Substitutions in a nanobody against Thymocyte nuclear protein 1

Target, Thymocyte nuclear protein 1: MAERRYWLFKSEPTNYSFQDLLGEEDRTAEWDGVRNYQVRNFMRDEMKVGDGVLFYHSSAKPTAVMGTATVVKEAYPDSTAWEPGAKYYDPKSNPDDPTWLMVDILADQEFNRPVTLQEIKKNPKLQGMMVVKRGVRISIQPVSKEDWDEIIALGMEGQPNS

Starting nanobody, numbered sequentially along the chain like the target: EVQLVESGGGVVQPGRSLRLSCAASGFTFGDIHDHWVRQAPGKGLEWIGNIRNGGRTKYNPSLKSLVTISRDDSTNTLYLQMNSLRAEDTAIYYCARIIIYRVRTKWKGSLSWGKGTLVTVSS

Here is the predicted structure of the unmutated complex.
Amino acid sequence: MAERRYWLFKSEPTNYSFQDLLGEEDRTAEWDGVRNYQVRNFMRDEMKVGDGVLFYHSSAKPTAVMGTATVVKEAYPDSTAWEPGAKYYDPKSNPDDPTWLMVDILADQEFNRPVTLQEIKKNPKLQGMMVVKRGVRISIQPVSKEDWDEIIALGMEGQPNS
Amino acid sequence: EVQLVESGGGVVQPGRSLRLSCAASGFTFGDIHDHWVRQAPGKGLEWIGNIRNGGRTKYNPSLKSLVTISRDDSTNTLYLQMNSLRAEDTAIYYCARIIIYRVRTKWKGSLSWGKGTLVTVSS
Repeated sequence: MAERRYWLFKSEPTNYSFQDLLGEEDRTAEWDGVRNYQVRNFMRDEMKVGDGVLFYHSSAKPTAVMGTATVVKEAYPDSTAWEPGAKYYDPKSNPDDPTWLMVDILADQEFNRPVTLQEIKKNPKLQGMMVVKRGVRISIQPVSKEDWDEIIALGMEGQPNS
Repeated sequence: EVQLVESGGGVVQPGRSLRLSCAASGFTFGDIHDHWVRQAPGKGLEWIGNIRNGGRTKYNPSLKSLVTISRDDSTNTLYLQMNSLRAEDTAIYYCARIIIYRVRTKWKGSLSWGKGTLVTVSS
């Protein structure tokens, strides 16, 4: 049986927030718009149904992990690449050999509190995470099981925010 | 092969609403992602939005408050509802269908376009 993998997905909340994902009819969304080859290769070659996702708000207040999701559909063509005039259009992507891929994710657990980037940077257990490393700018990043467990433990501390 | 026929275009006064239709026919196999795109005179293509499997929609942010895309799977028809029309909404409106499918182990896509329907917003 393949070992479960864990990932951090970055999203600007003004574009697509964790609350937007929770509000989807079946709490499921297509993760489109990936235009980095390394990230595309993660999705194509490594990401599987059942993998865990840390939903991270980038360029936000707070910049933080907001909750978890689960990969529910493995990589398949990102059709936004073939939409002329659209934000993610790529005229070099041939439908006969699609360049860009996406996955579907299902919202899983909303954290009781955000786990902020500042908090992650100060936590000795989390210094190996790519999100705190300088020069790492890819929007989907592998996360170790140990870091996954620590982030969830932090996010589930305290009382639900009502 | 997929064929798309737009209808509902014509001359409409500013401030009015208009609903365009796109009737789809032909073989469909795979995941279907339908789009509306427009082209104003002398301008490039402008993406309006899409509708995907499960009824999920996305819109061009500059048009989001003015348009609604829907699809009736029982009649295989795509719709574009446009409200508060302005002169700058004058354009040829196209529907497009993208089908995503597998052949053995490889992903494939196909893209089909309608012929367009002209909308003229004029007092």

All structures and binding outcomes here were predicted by computer rather than measured.

Design 1 placed K58L+G109H in the starting nanobody, the initial template, and was computed to be strongly unfavorable. K58 had formed a salt bridge with target D32, and G109 a backbone hydrogen bond with target P95. Leucine cannot pair with an acid, but no reliable complex emerged to show which substitution mattered.

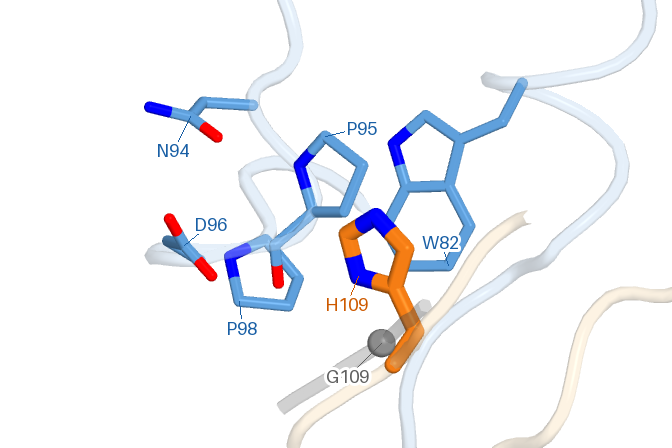
G109H overlaid on the template's pose near target W82, P95 and D96, with the old side chain gray, the new one orange and target residues blue. These views use one predicted model apiece and draw its polar contacts as dashes; some don't hold up in repeat predictions, and the text doesn't count them.

Design 2, R52K+G109E, was also computed to be highly unfavorable. R52 had rested against target E30 in a salt bridge. Lysine preserved that charge, while glutamate added an acid near target D96. Repulsion was plausible, though the binding mode was uncertain.

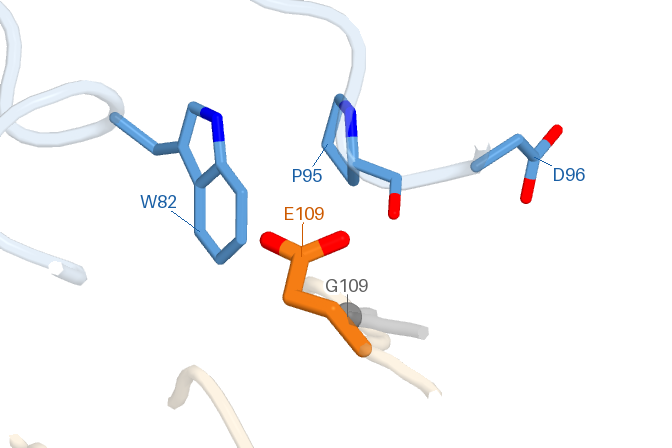
G109E overlaid on the template's pose near target W82, P95 and D96.

N50R+W107I was computed to be very unfavorable. N50 had hydrogen-bonded to target E83, while W107 had covered target Y76 and P77 and bonded to the A75 backbone. Isoleucine has neither the broad ring nor its hydrogen-bond donor. The design could not be placed reliably.

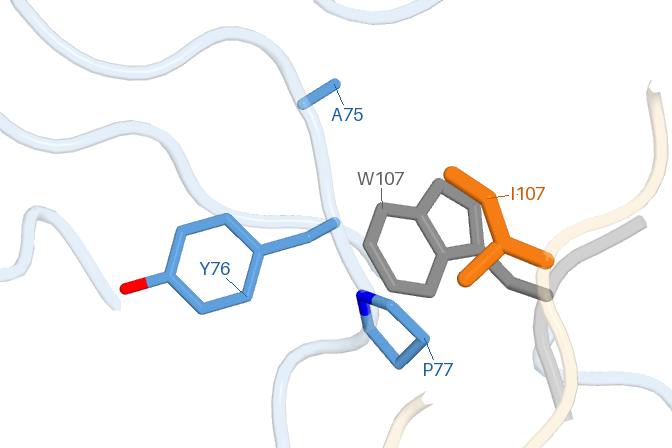
W107I beside target A75, Y76 and P77.

For R52T+W107Y, the computed effect was unfavorable. Tyrosine kept an aromatic ring at 107, but threonine removed the charge that had paired with target E30. The new contacts remained uncertain.

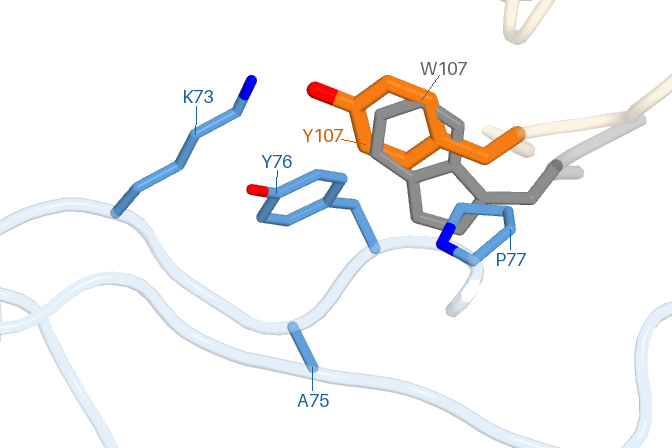
W107Y beside target K73, A75, Y76 and P77.

Design 5 combined D31E+N50R+G109F and was computed to be unfavorable. D31 had formed a salt bridge with target K73, and glutamate retained the charge. The other substitutions added bulk where small residues had met target E83 and P95. Crowding was possible, but no dependable structure confirmed it.

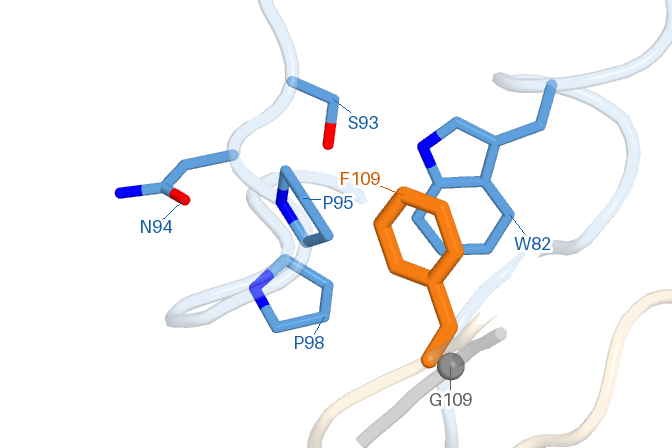
G109F among target W82, N94, P95 and P98.

R52Q+I98Y+G109W likewise came out as unfavorable, without a trustworthy pose. Glutamine removed a charged partner of target E30. Large rings replaced I98, which had touched target S79 and W82, and the glycine beside target P95.

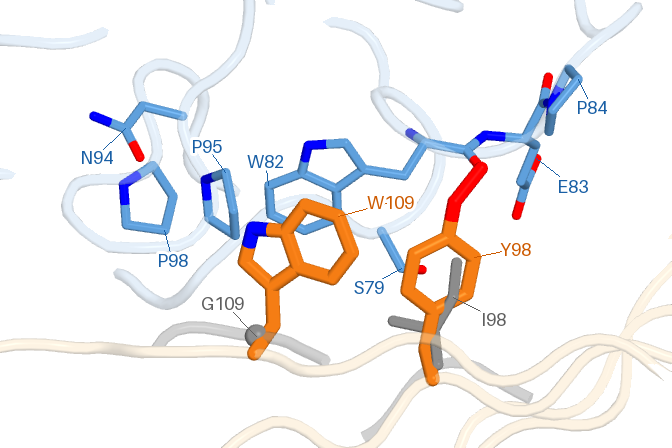
G109W and I98Y near target S79, W82, E83 and P95.

The prediction for R56E+W107H was unfavorable. R56 had formed salt bridges with target D26 and E30, so reversing its charge may have caused repulsion, while histidine offered target Y76 and P77 a smaller ring. The modelled complex was too uncertain to check either idea.

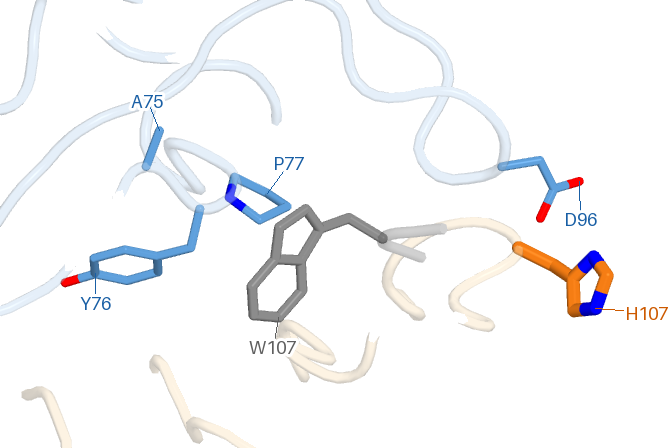
W107H overlaid on the template's pose near target A75, Y76 and P77.

Design 8, R52H+I98W, was computed to be favorable and became the template. H52 made a hydrogen bond to target E30 in place of the salt bridge. W98 retained contact with target S79 and W82, reached P77, D78, P95 and P98, and bonded to the P95 backbone. This wider packing may have outweighed the loss of polar links from D31, H33 and H35, although neither substitution was tested alone.

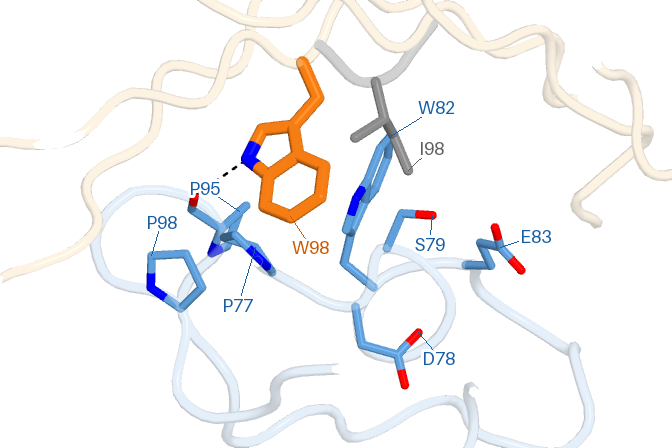
I98W among target P77, S79, W82, P95 and P98.

On that template, W98I+T105G+G109A was computed to be strongly favorable and was carried forward. I98 returned to touching only target S79 and W82, and position 105 had no lasting contact before or after. G109 had bonded to the backbone of target D96; A109 bonded to that of target P95 and packed against W82 and P95. Its methyl group may have filled this space more economically than W98 had, though G105 could also have altered the loop. D31 regained its salt bridge, and W47 hydrogen-bonded to target E83.

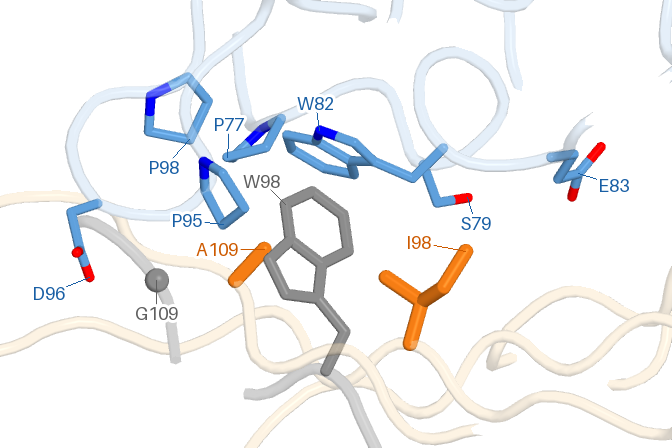
W98I and G109A near target S79, W82, P95 and D96.

D31I+H52R gave a favorable prediction and became the next template. Position 31 exchanged its salt bridge with target K73 for nonpolar contact with target Y76. H52 had hydrogen-bonded to target E30 and Y76, whereas R52 formed salt bridges with target E30 and D32. H33 also gained a hydrogen bond to target E83. Arginine seemed suited to the acidic patch, but its share of the gain was not isolated.

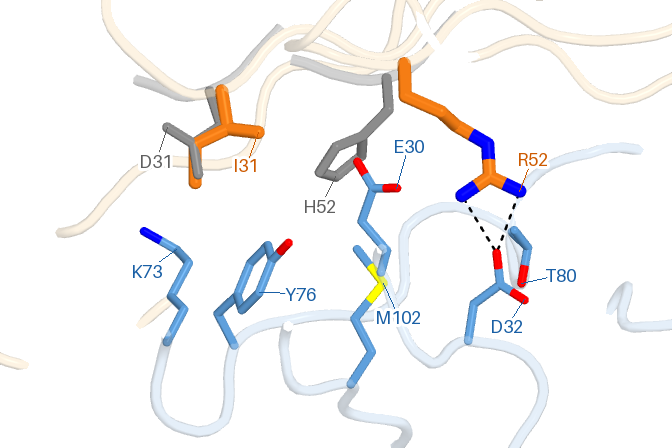
H52R and D31I near target E30, D32, K73 and Y76.

Design 11, N53S+W107L+A109S, was computed to be markedly unfavorable and yielded no credible pose. N53 had made no persistent contact. Leucine removed the ring lying on target Y76 and P77, and serine added a hydroxyl where alanine had met target W82 and P95. Either could have disturbed nonpolar packing.

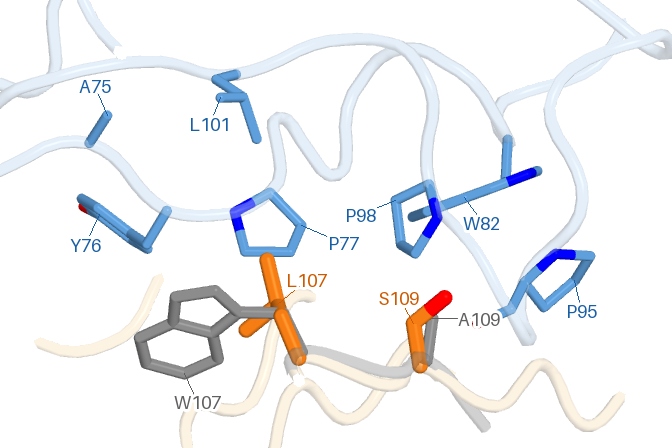
W107L and A109S overlaid on the template's pose near target Y76, P77, W82 and P95.

H35N+A109M was computed to be unfavorable. N35 still touched target E83. M109 kept the backbone bond and contact with target W82, but packed against target P77 and P98 instead of P95. H33 lost target E83 and L45 lost target P84, suggesting that the longer side chain, or the change at 35, unsettled nearby contacts.

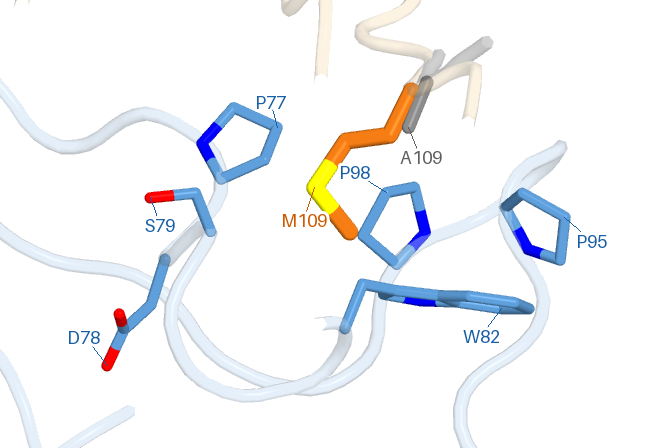
A109M among target P77, W82, P95 and P98.

With N50R+I100L, the computed result was unfavorable. R50 only grazed target D32 and E83, and the hydrogen bonds that N50, H33 and W47 had made to E83 disappeared. Arginine was perhaps too long for this site despite its complementary charge. L100 stayed on target P77 and traded S79 for Y76.

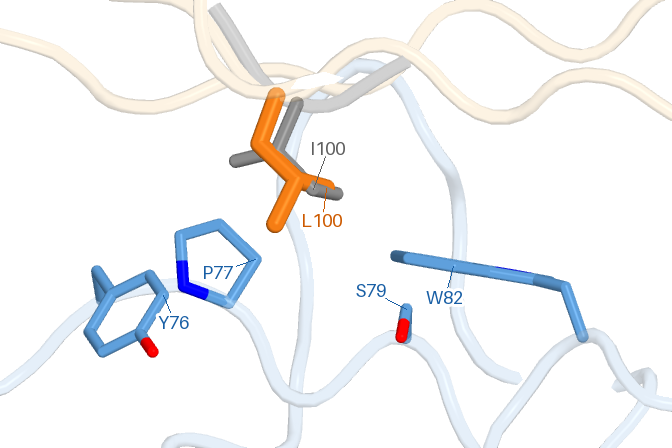
I100L beside target Y76, P77 and S79.

Design 14, N50K+W107D, was computed to be strongly unfavorable. K50 formed a salt bridge with target E83, but H33 and W47 lost their hydrogen bonds to it. D107 touched target P77 without covering Y76 as tryptophan had. The new charge pair apparently did not repay these losses.

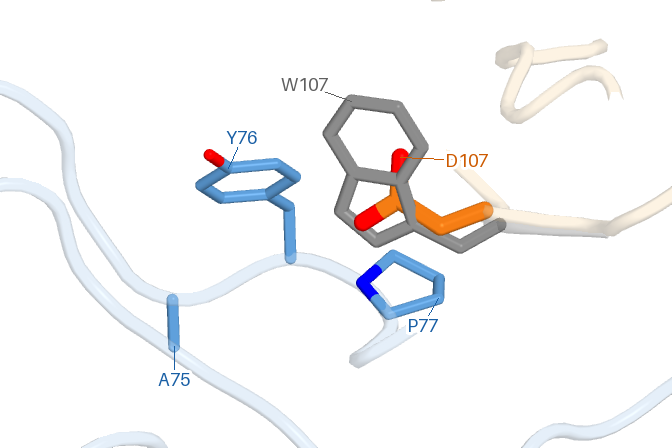
W107D beside target A75, Y76 and P77.

N50I+R52Y was predicted to be highly unfavorable. The nanobody shifted, and I50, whose side chain could not hydrogen-bond to target E83, merely brushed target S79 and T80. Y52 lay against target E30 and hydrogen-bonded to D32, probably a poor exchange for arginine's salt bridges.

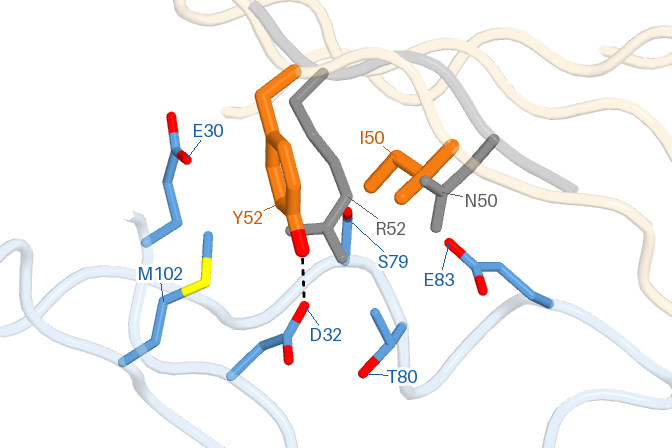
R52Y and N50I near target E30, D32, S79 and E83.

The computed effect of A109V+L111F was very unfavorable. Both positions kept their contacts with target W82 and P95, and V109 also reached target P77. H33 lost target E83 and I100 lost target S79, perhaps displaced by the added bulk, but the contacts did not fully explain so large a decline.

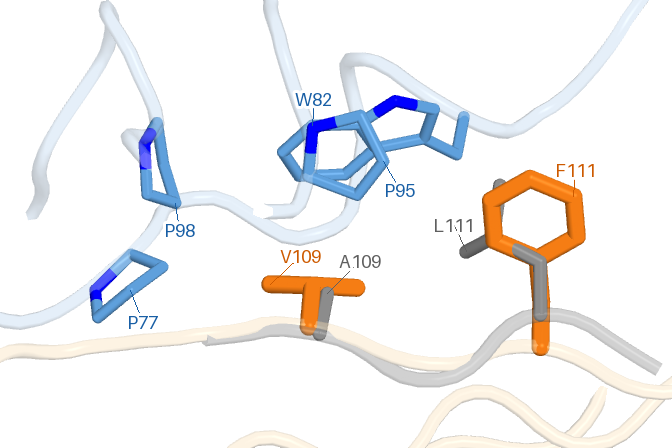
A109V and L111F among target P77, W82, P95 and P98.

Design 17, R56V+L111Y, was computed to be strongly unfavorable, with no reliable placement. R56 had touched target E24 and A29, bonded to the T28 backbone and paired with E30. Valine lacked the reach and charge for this, while tyrosine enlarged the residue that had faced target W82 and P95.

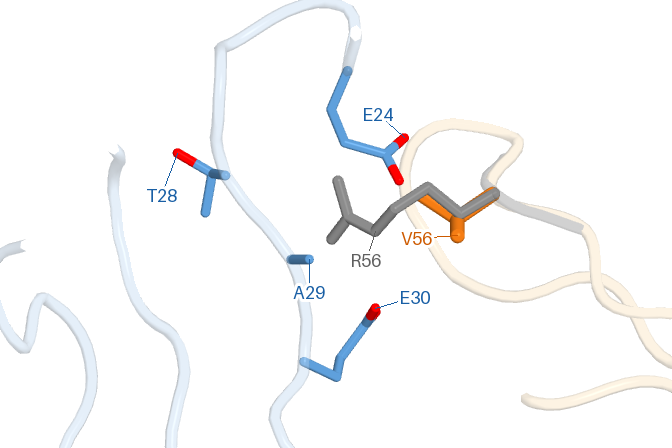
R56V overlaid on the template's pose near target E24, T28, A29 and E30.

I100Y+A109I was computed to be markedly unfavorable. Y100 still met target P77 and S79, and I109 added target P77 to alanine's contacts. H33, however, lost its hydrogen bonds to target S79 and E83. As with methionine and valine, extra bulk at 109 may have compromised the fit elsewhere.

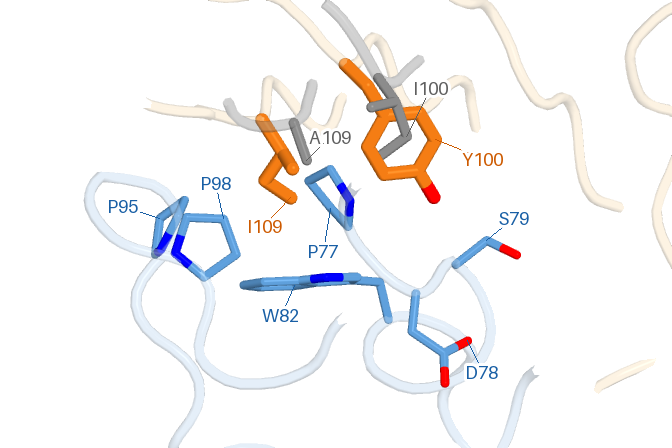
A109I and I100Y near target P77, S79, W82 and P95.

The best overall was design 10, which differed from the start by D31I+T105G+G109A and was computed to be far more favorable, with a confidently modelled interface.

Its sequence: EVQLVESGGGVVQPGRSLRLSCAASGFTFGIIHDHWVRQAPGKGLEWIGNIRNGGRTKYNPSLKSLVTISRDDSTNTLYLQMNSLRAEDTAIYYCARIIIYRVRGKWKASLSWGKGTLVTVSS

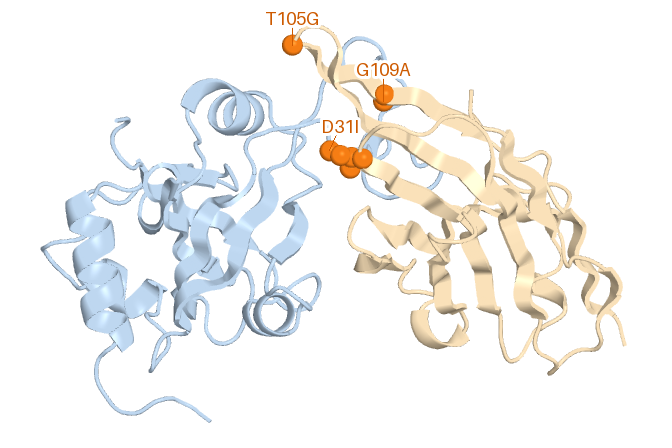
The final complex, with the target pale blue, the nanobody pale orange and the side chains changed by D31I+T105G+G109A as orange spheres.

The predictions favored a binder with positive side chains at 52, 56 and 58 facing target E30 and D32, although histidine at 52 appeared in favorable designs too. Target E83 was best served by hydrogen bonds from binder H33, W47 and N50, with H35 alongside. The preferred nonpolar contacts placed binder I31, I100 and W107 over target Y76 and P77, binder I98, A109 and L111 around target W82, and framework L45 and W113 against target P84. Alanine at 109 combined compact packing with a backbone bond to target P95.

The predictions argued against long basic or nonpolar replacements for binder N50, loss of the positive charge at 56 or 58, replacement of W107, aromatic rings at 111 and anything larger than alanine at 109. Because every design changed several residues, these preferences were inferred from combinations.